# Antibody variants against a winged helix DNA-binding domain-containing protein

The target, a winged helix DNA-binding domain-containing protein: MGKEPDSDFNIEALDDVIHGRLRLGIMAFLSTAESADFTLLKNRLQATDGNLSVQLRKLEEAGYVAIDKAFVGKKPLTTVTLSDAGRTAYIGYLDAMRKLIADSGG

The starting antibody Fv, numbered sequentially along each chain: VH: QVQLVQSGAEVKKPGASVKVSCKAFGYTDLKHDMHWVRQAPGQGLEWVGWIHLLRGFTNYAQKFQGRVTMTRDTSISTAYMELSRLRSDDTAVYYCARSEGQSSATSRLAYWGQGTMVTVSS VL: DIQMTQSPSSVSASVGDRVTIACRASQSISNRVNWYQQRPGKAPQLLIYAASNLQSGVPSRFSGSGSGTDFTLTINSLQPEDFATYYCQQHLNGIYTFGGGTKLEIK

In silico complex, binder last:
């Protein structure tokens, strides 16, 4: 979309793929850890298997995370890794959020 | 099997702008970055930046900040790089290259266009 | 910004030789290194990604190794089509940097 922002804060700068409680939590965790397995994310974010799976798929469909499904022995292991696009989008999201907080008297 | 076809050679005067296009064939997945890489005559490869084809955000090399703009039109599978305030040392072949690998660890430039020669001369 | 120092800048070799090309990063980049081959007048072609993974369709005489700051590309049993320029490329944090290139010429 070729829209011009008219102010320091633009609601479109709050990435709608990241702006969700669980998805924001996933991105925040991966921004420091770079990768995590499914069980770690589930426990850290206190999510159900189903909800976490849905939210990870949304992030994957946007190209923000890579999901690798493998086995260690007979145990399945799902590893989630931040992409370059995901890192850039998360930084942009944080910048937009900082502007929102500043405008609100912070 | 992805094929990238770039627009033709350009001759420009210093101070002008150039816009190079890169049309993609043989894929429908937009979860990739389109990179631009240039090569001055007799010189090595220099990364200019990338644009995410699905989401449209960009990441530019520091050297080009303020002079480069990357865009894309997903309806025609085409990415663009515009370089402004051209100088003679911008003379180079400009390549588009599409990334492969979903994670930052496996990201790589797997598909390359044929290159577009941009000549800047006074 | 991360600098990639590639050596040698050129090398002469014969068909059948083993050639090793080195790349050094100015800071640790883990395994975020790719290698490319460029024949004269052609676009680059990907050979190796994530330091040591062979790209599909690339002959097994090519191999990559290293981690951290020091990386190598090795070509075993050089073939006539291998005379080209080779580039390493780092991509830590989505910022891409190429080495200066190594021109491999026939002796």
């Amino acid at each position: 979309m070729g829209k011009e922002p008219d102010s320091d804060f633009n609601i479109e700068a709050l990435d709608d793929v990241i702006h969700g409680r669980l998805r924001l939590g996933i991105m925040a965790f991966l921004s420091t850890a770079e990768s995590a397995d499914f069980t770690l994310l589930k426990n850290r974010l206190q999510a159900t298997d189903g909800n976490l799976s849905v939210q990870l798929r949304k992030l994957e469909e946007a190209g923000y995370v890579a999901i690798d499904k493998a086995f260690v022995g007979k145990k399945p292991l799902t590893t989630v890794t931040l992409s370059d696009a995901g890192r850039t989008a998360y930084i942009g999201y944080l910048d937009a959020m900082r502007k929102l907080i500043a405008d609100s008297g912070g | 099997q992805v094929q990238l076809v770039q627009s033709g050679a350009e001759v420009k005067k210093p101070g002008a702008s150039v816009k190079v296009s890169c049309k993609a064939f043989g894929y429908t997945d937009l979860k990739h970055d389109m990179h631009w890489v240039r090569q001055a005559p007799g010189q090595g490869l220099e990364w200019v930046g990338w644009i995410h084809l699905l989401r449209g955000f960009t990441n530019y090399a520091q050297k080009f900040q303020g002079r480069v703009t990357m865009t894309r039109d997903t309806s025609i599978s085409t990415a663009y790089m515009e370089l402004s305030r051209l100088r003679s040392d911008d003379t180079a072949v400009y390549y588009c290259a599409r990334s492969e690998g979903q994670s930052s660890a496996t990201s790589r430039l797997a598909y390359w266009g044929q290159g577009t020669m941009v000549t800047v001369s006074s | 910004d991360i600098q990639m120092t590639q050596s040698p800048s050129s090398v002469s070799a014969s068909v059948g030789d083993r050639v090793t090309i080195a790349c050094r990063a100015s800071q640790s980049i883990s395994n975020r290194v790719n290698w490319y081959q460029q024949r004269p007048g052609k676009a680059p072609q990907l050979l190796i990604y994530a330091a040591s993974n062979l790209q599909s369709g690339v002959p097994s005489r090519f191999s990559g190794s290293g981690s951290g700051t020091d990386f190598t590309l090795t070509i075993n049993s050089l073939q006539p089509e291998d005379f080209a320029t080779y580039y390493c490329q780092q991509h830590l944090n989505g910022i891409y940097t190429f080495g200066g290139g190594t021109k491999l010429e026939i002796k």

All structures and binding effects here are computed by a model rather than measured.

## Heavy-chain Phe57Trp/Gln102Tyr

In the starting design, our first reference, heavy-chain Phe57 rests against target Tyr64, Ala85, Thr88 and Ala89, and heavy-chain Gln102 against target Ala66. What happens when both grow, to tryptophan and tyrosine respectively?

Prediction: This mutant is a far poorer predicted binder, with no reliable placement on the target. Crowding is plausible, but the pair cannot tell us which change is responsible.

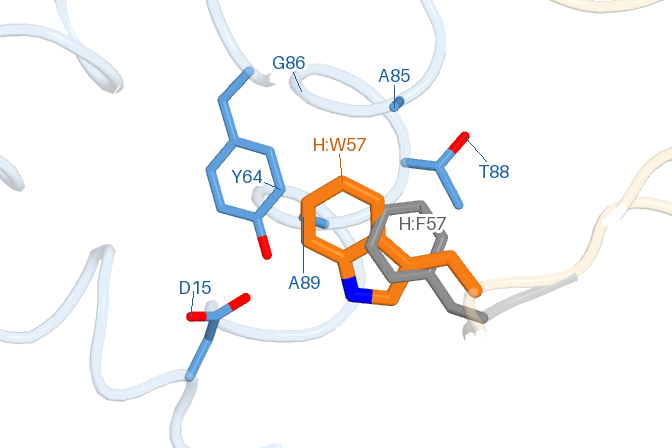
Heavy-chain Phe57Trp overlaid on the reference pose, with the old side chain gray, the new one orange, and target residues including Tyr64, Ala85 and Thr88 blue. These views use one predicted model apiece and draw its polar contacts as dashes; a bond that most other predictions lack is treated as absent in the text.

## Heavy-chain Ser104Thr

Heavy-chain Ser104, in CDR-H3, hydrogen-bonds to the backbone of target Leu82, partly through its own backbone, and touches target Ser83 and Asp84. How much does threonine's extra methyl group matter?

Prediction: Predicted binding is sharply reduced, and no dependable complex emerges. Threonine keeps the hydroxyl, so its branching probably disturbs the close approach of the two backbones.

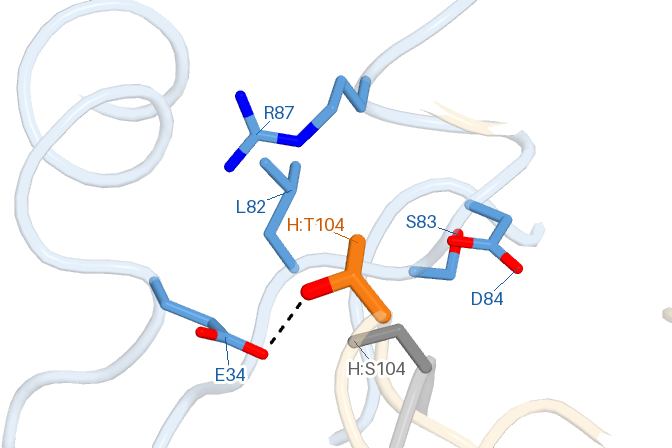
Heavy-chain Ser104Thr beside target Leu82, Ser83 and Asp84.

## Light-chain Gly94Arg

Light-chain Gly94, in CDR-L3, only grazes target Asp84. What would a positively charged arginine do near this acid?

Prediction: The change is expected to reduce affinity greatly, and the model cannot place the antibody with confidence. Arginine's bulk, or the loss of glycine's flexibility, may outweigh any attraction.

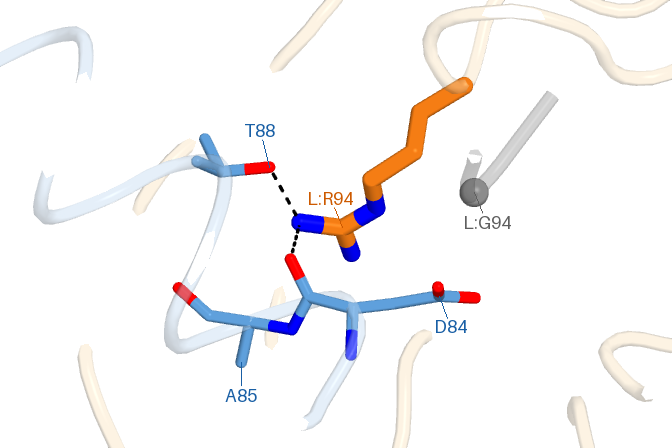
Light-chain Gly94Arg with target Asp84, Ala85 and Thr88.

## Heavy-chain Phe57Trp

Return to heavy-chain Phe57 in CDR-H2, lying against target Tyr64, Ala85, Thr88 and Ala89. How does tryptophan fare as the only change?

Prediction: Again we get a much poorer predicted binder without a settled pose. This change suffices for a large loss, probably because the double ring is too big for a surface formed largely by a target helix.

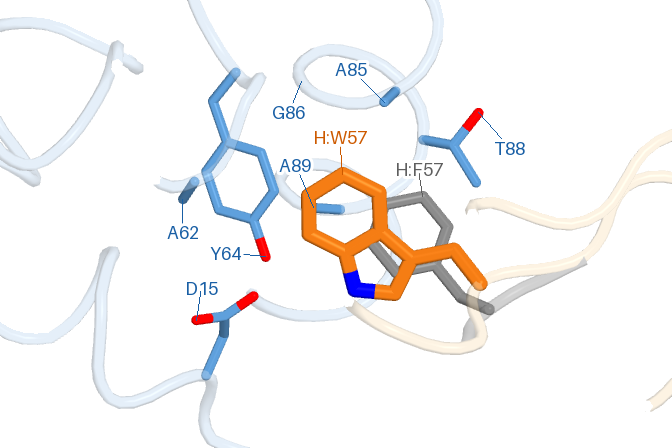
Heavy-chain Phe57Trp overlaid on the reference pose, near target Tyr64, Ala85, Thr88 and Ala89.

## Light-chain Gly94Ala

Suppose light-chain Gly94, with its faint contact to target Asp84, becomes alanine. What does a single methyl group do here?

Prediction: Predicted binding is essentially unchanged, so the reference keeps glycine. Alanine sits more fully against target Asp84 without evident benefit. There seems to be room for a small side chain, though not for arginine.

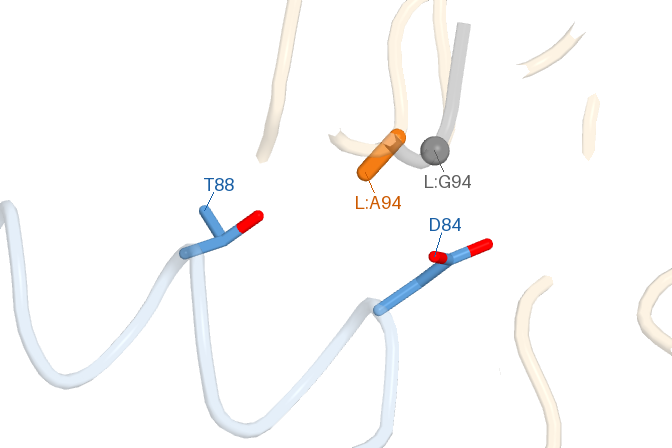
Light-chain Gly94Ala next to target Asp84 and Thr88.

## Heavy-chain Ala105Leu

Heavy-chain Ala105, in CDR-H3, makes no consistent contact with the target. What follows if it lengthens to leucine?

Prediction: The mutant is a better predicted binder and becomes the reference. Leucine reaches target Glu34 and Thr81. Both are polar, but their carbon atoms offer surface for a hydrophobic side chain to cover, which likely explains the gain.

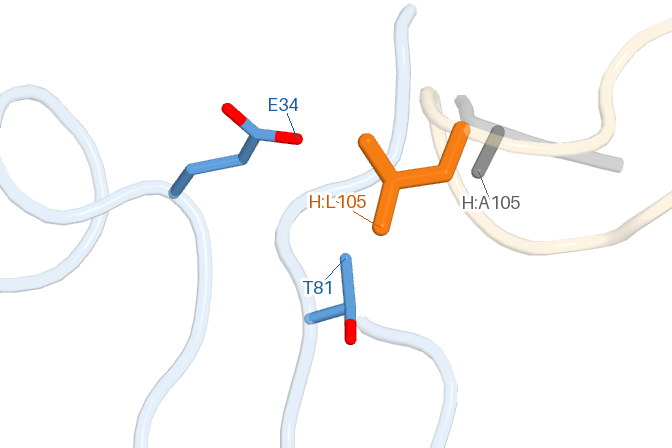
Heavy-chain Ala105Leu with target Glu34 and Thr81.

## Heavy-chain Arg55Leu

Heavy-chain Arg55, in CDR-H2, forms a salt bridge with target Asp15 and both leans on and hydrogen-bonds to target Tyr64. What does leucine do in its place?

Prediction: Predicted binding is greatly reduced, leaving no trustworthy pose. Leucine supplies neither a charge nor a side-chain hydrogen bond, and this acidic, polar patch probably needs that chemistry.

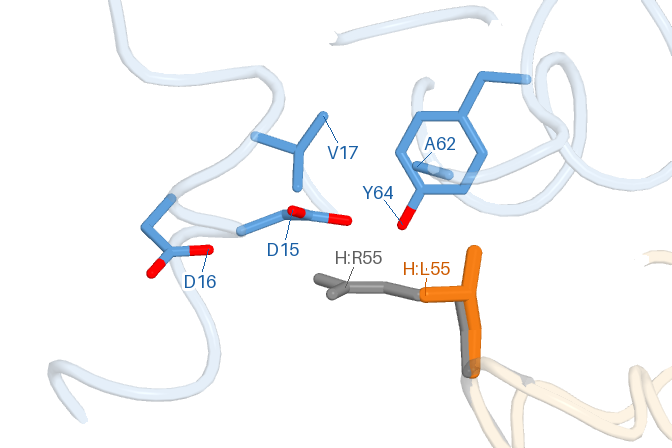
Heavy-chain Arg55Leu overlaid on the reference pose, by target Asp15, Asp16 and Tyr64.

## Heavy-chain Ser104Lys

Heavy-chain Ser104 still hydrogen-bonds to the backbone of target Leu82 and touches target Ser83. With target acids nearby, how does a flexible, positive lysine compare?

Prediction: Lysine is expected to reduce affinity severely, and no convincing complex forms. As with threonine, the likely trouble is limited space where the backbones meet.

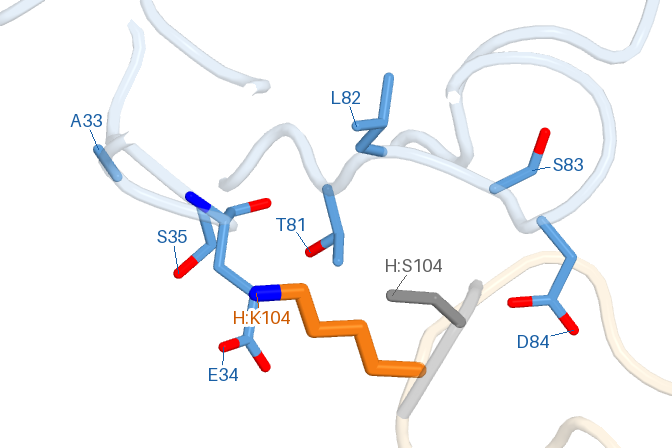
Heavy-chain Ser104Lys overlaid on the reference pose, among target Glu34, Leu82, Ser83 and Asp84.

## Heavy-chain Ser104Trp/light-chain Gly94Asn

Now heavy-chain Ser104, bonded to target Leu82, becomes tryptophan, while light-chain Gly94, brushing target Asp84, becomes asparagine. What should we expect of the pair?

Prediction: This is a far poorer predicted binder whose position stays uncertain. Tryptophan is the natural suspect, given the other replacements of this serine, but neither change is tested alone.

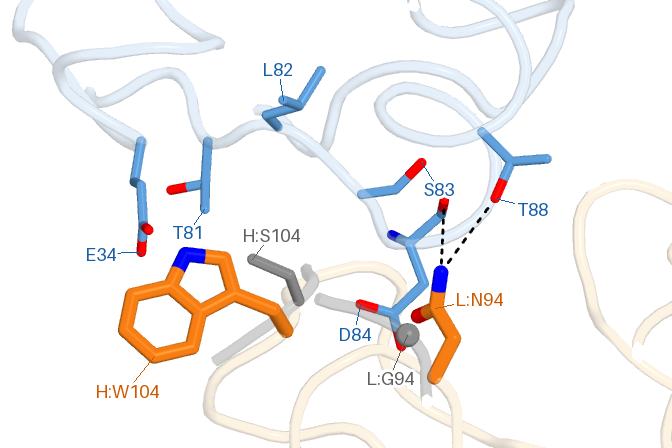
Heavy-chain Ser104Trp/light-chain Gly94Asn with target Leu82, Ser83, Asp84 and Thr88.

## Heavy-chain Ser107Arg

Heavy-chain Ser107, in CDR-H3, is just within reach of target Asp84. How does the complex respond to arginine here?

Prediction: Predicted binding is strongly reduced, with no reliable pose in which to look for a salt bridge. The long side chain may crowd the interface or distort the loop.

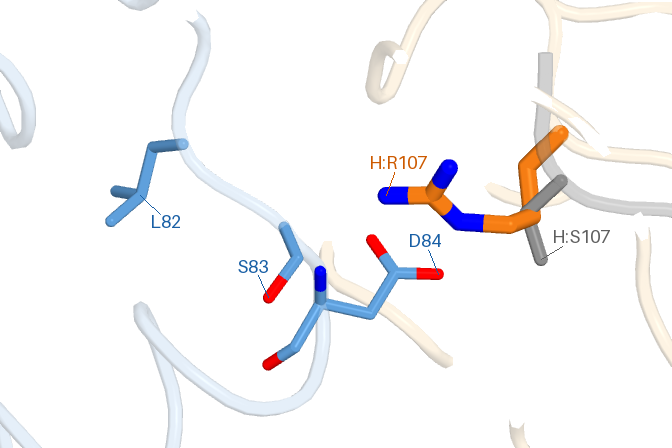
Heavy-chain Ser107Arg near target Leu82, Ser83 and Asp84.

## Heavy-chain Ser107Ala

What if heavy-chain Ser107, skimming target Asp84, instead loses its hydroxyl to become alanine?

Prediction: Predicted binding is about the same, and the reference retains serine. Alanine makes a similarly marginal contact with target Asp84, suggesting that small size matters more here than the hydroxyl.

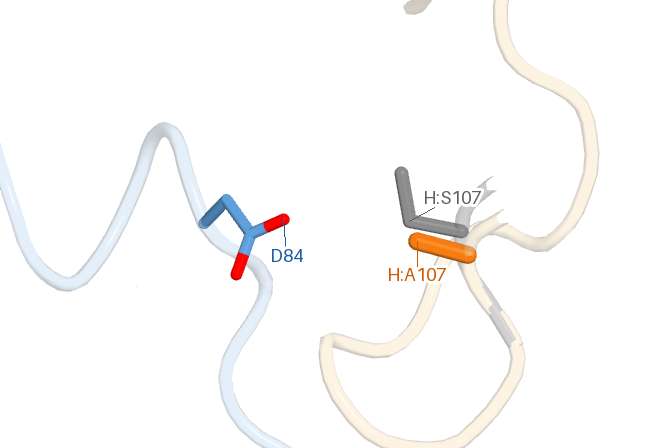
Heavy-chain Ser107Ala beside target Asp84.

## Heavy-chain Asp33Asn/Gln102Ile

Heavy-chain Asp33, in CDR-H1, lies near target Asp84, another acid, while heavy-chain Gln102, in CDR-H3, now only brushes target Ala66 and Ser83. What comes of asparagine at the first position and isoleucine at the second?

Prediction: Together they are expected to enhance affinity, and both enter the reference. Asparagine lightly touches target Ala85, and isoleucine settles against Ala66 on a target strand. Relief of charge repulsion and better hydrophobic contact are both plausible, but their contributions cannot be separated.

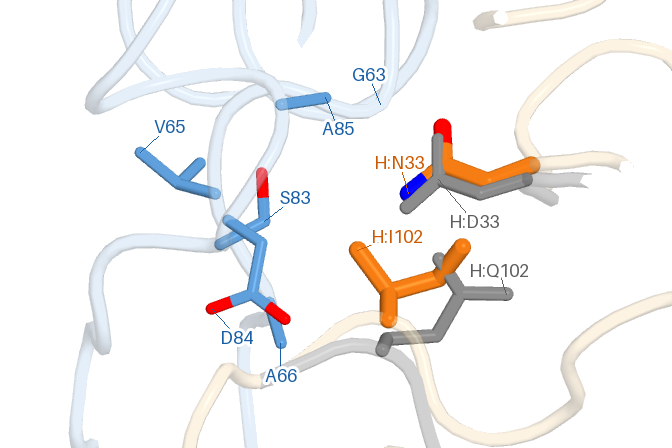
Heavy-chain Asp33Asn/Gln102Ile with target Ala66, Ser83, Asp84 and Ala85.

## Heavy-chain Lys31Tyr/light-chain His91Tyr

Heavy-chain Lys31, in CDR-H1, lies along target Glu61 and Gly63, and light-chain His91, in CDR-L3, scarcely meets target Asp84. What happens when both become tyrosine?

Prediction: Predicted binding is roughly unchanged, and neither change is kept. The antibody, however, adopts a different pose. Heavy-chain Tyr31 touches target Ile91 and Leu94, hydrogen-bonds to target Asp95 and makes a backbone hydrogen bond with target Arg87. Light-chain Tyr91 contacts target Glu34 and makes a backbone hydrogen bond with target Ser35. These contacts belong to another arrangement, so they cannot be read as additions to the old interface.

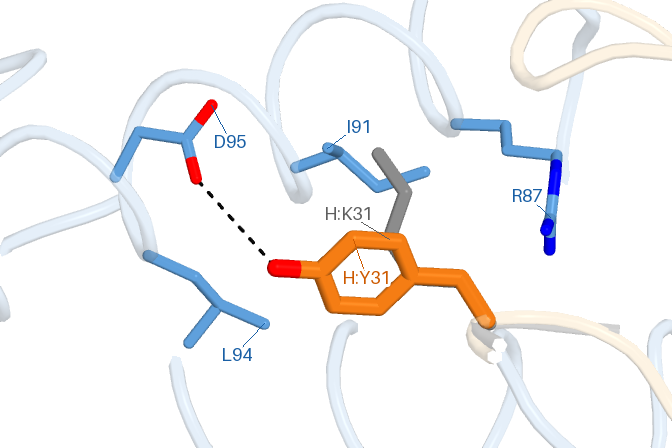
Heavy-chain Lys31Tyr, with the reference overlaid on the new pose, near target Arg87, Ile91, Leu94 and Asp95.

## Heavy-chain Phe57Val

The ring of heavy-chain Phe57 spans target Tyr64, Ala85, Thr88 and Ala89. What is the effect of trading it for a smaller, branched valine?

Prediction: Predicted binding is improved, making this mutant the reference. Valine keeps only the contacts with target Thr88 and Ala89, while heavy-chain Arg55 gains one with target Ala62. A compact residue may let CDR-H2 seat more comfortably, which would also fit the loss with tryptophan.

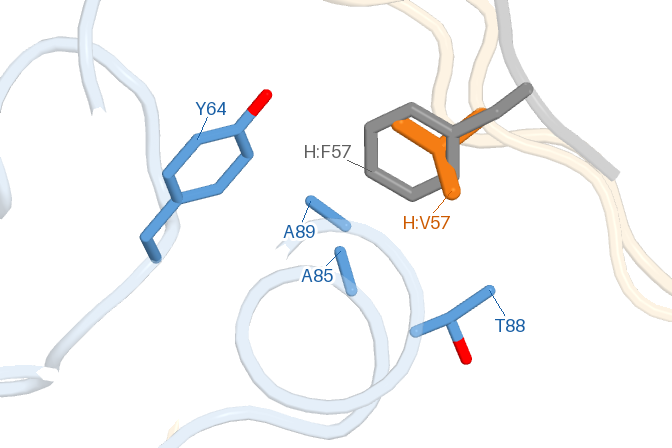
Heavy-chain Phe57Val with target Tyr64, Ala85, Thr88 and Ala89.

## Heavy-chain Lys31Leu/Leu54Phe

Heavy-chain Lys31 contacts target Glu61 and Gly63, and heavy-chain Leu54, in CDR-H2, rests on target Ala62. How do leucine and phenylalanine, respectively, serve here?

Prediction: The mutant is a much poorer predicted binder and finds no well-defined pose. Losing a positive charge near target Glu61 could be responsible, as could pressing a ring against target Ala62. The pair leaves this open.

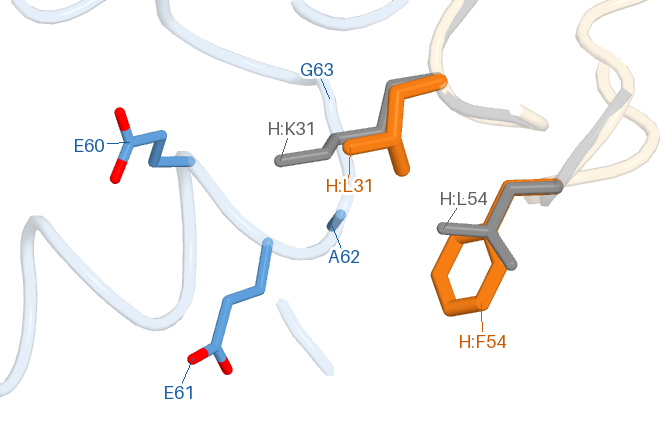
Heavy-chain Lys31Leu/Leu54Phe overlaid on the reference pose, beside target Glu61, Ala62 and Gly63.

## Heavy-chain Trp50His

Heavy-chain Trp50, in CDR-H2, covers Asp84, Ala85 and Thr88 on a target helix. What does histidine's smaller, more polar ring do here?

Prediction: Histidine is expected to reduce affinity substantially, and the model offers no secure placement. Tryptophan's broad face probably provides coverage of the helix that histidine cannot match.

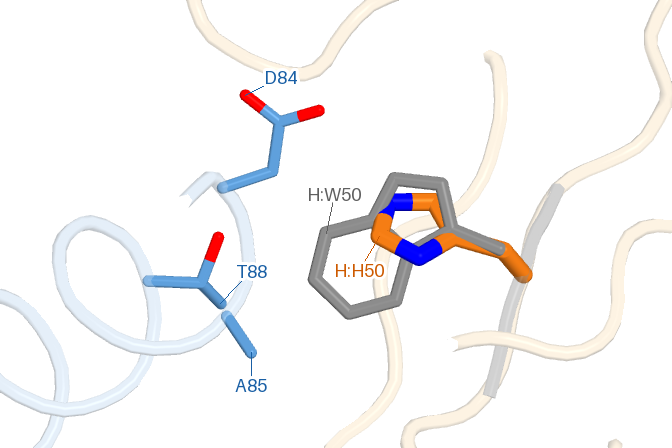
Heavy-chain Trp50His overlaid on the reference pose, with target Asp84, Ala85 and Thr88.

## Heavy-chain Asp33Asn/Phe57Val/Gln102Ile/Ala105Leu

The best design of the series carries these four changes and is a far better predicted binder than the start.

Its sequence: VH: QVQLVQSGAEVKKPGASVKVSCKAFGYTDLKHNMHWVRQAPGQGLEWVGWIHLLRGVTNYAQKFQGRVTMTRDTSISTAYMELSRLRSDDTAVYYCARSEGISSLTSRLAYWGQGTMVTVSS VL: DIQMTQSPSSVSASVGDRVTIACRASQSISNRVNWYQQRPGKAPQLLIYAASNLQSGVPSRFSGSGSGTDFTLTINSLQPEDFATYYCQQHLNGIYTFGGGTKLEIK

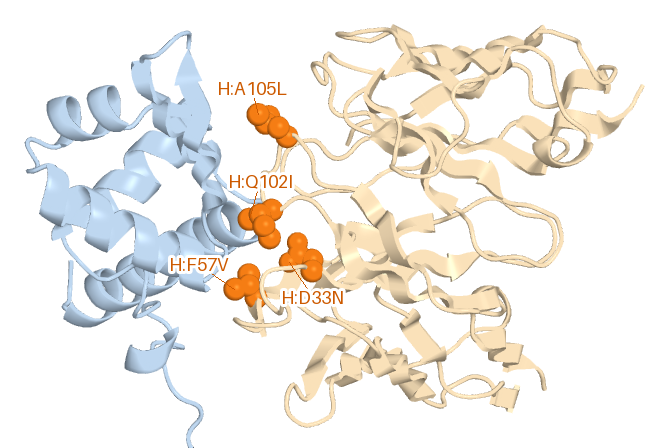
The whole final complex, with the target pale blue, the antibody pale orange and side chains that differ from the start as orange spheres.

What, then, does this target want? In CDR-H3, the predictions favor a small serine at heavy-chain position 104, pairing with the backbone of target Leu82 and, in the final design, hydrogen-bonding to target Glu34. Around it they favor aliphatic side chains: heavy-chain Leu105 on target Glu34 and Thr81, and heavy-chain Ile102 on target Ala66. The isoleucine is supported only jointly with neutral heavy-chain Asn33.

In CDR-H2, they favor broad Trp50 and compact Val57 against the target helix bearing Thr88, with positive heavy-chain Arg55 engaging target Asp15, Asp16 and Tyr64. Heavy-chain Lys31, His52, Leu54 and Ser103 also make contact, as does light-chain Asn93, and light-chain Arg32 forms a salt bridge with target Glu34, though none is tested alone.

The predictions argue against enlarging heavy-chain Ser104, placing tryptophan at heavy-chain position 57, or giving up heavy-chain Trp50 or Arg55. They also favor keeping heavy-chain position 107 and light-chain position 94 small: arginine suits neither, despite the nearby charge of target Asp84.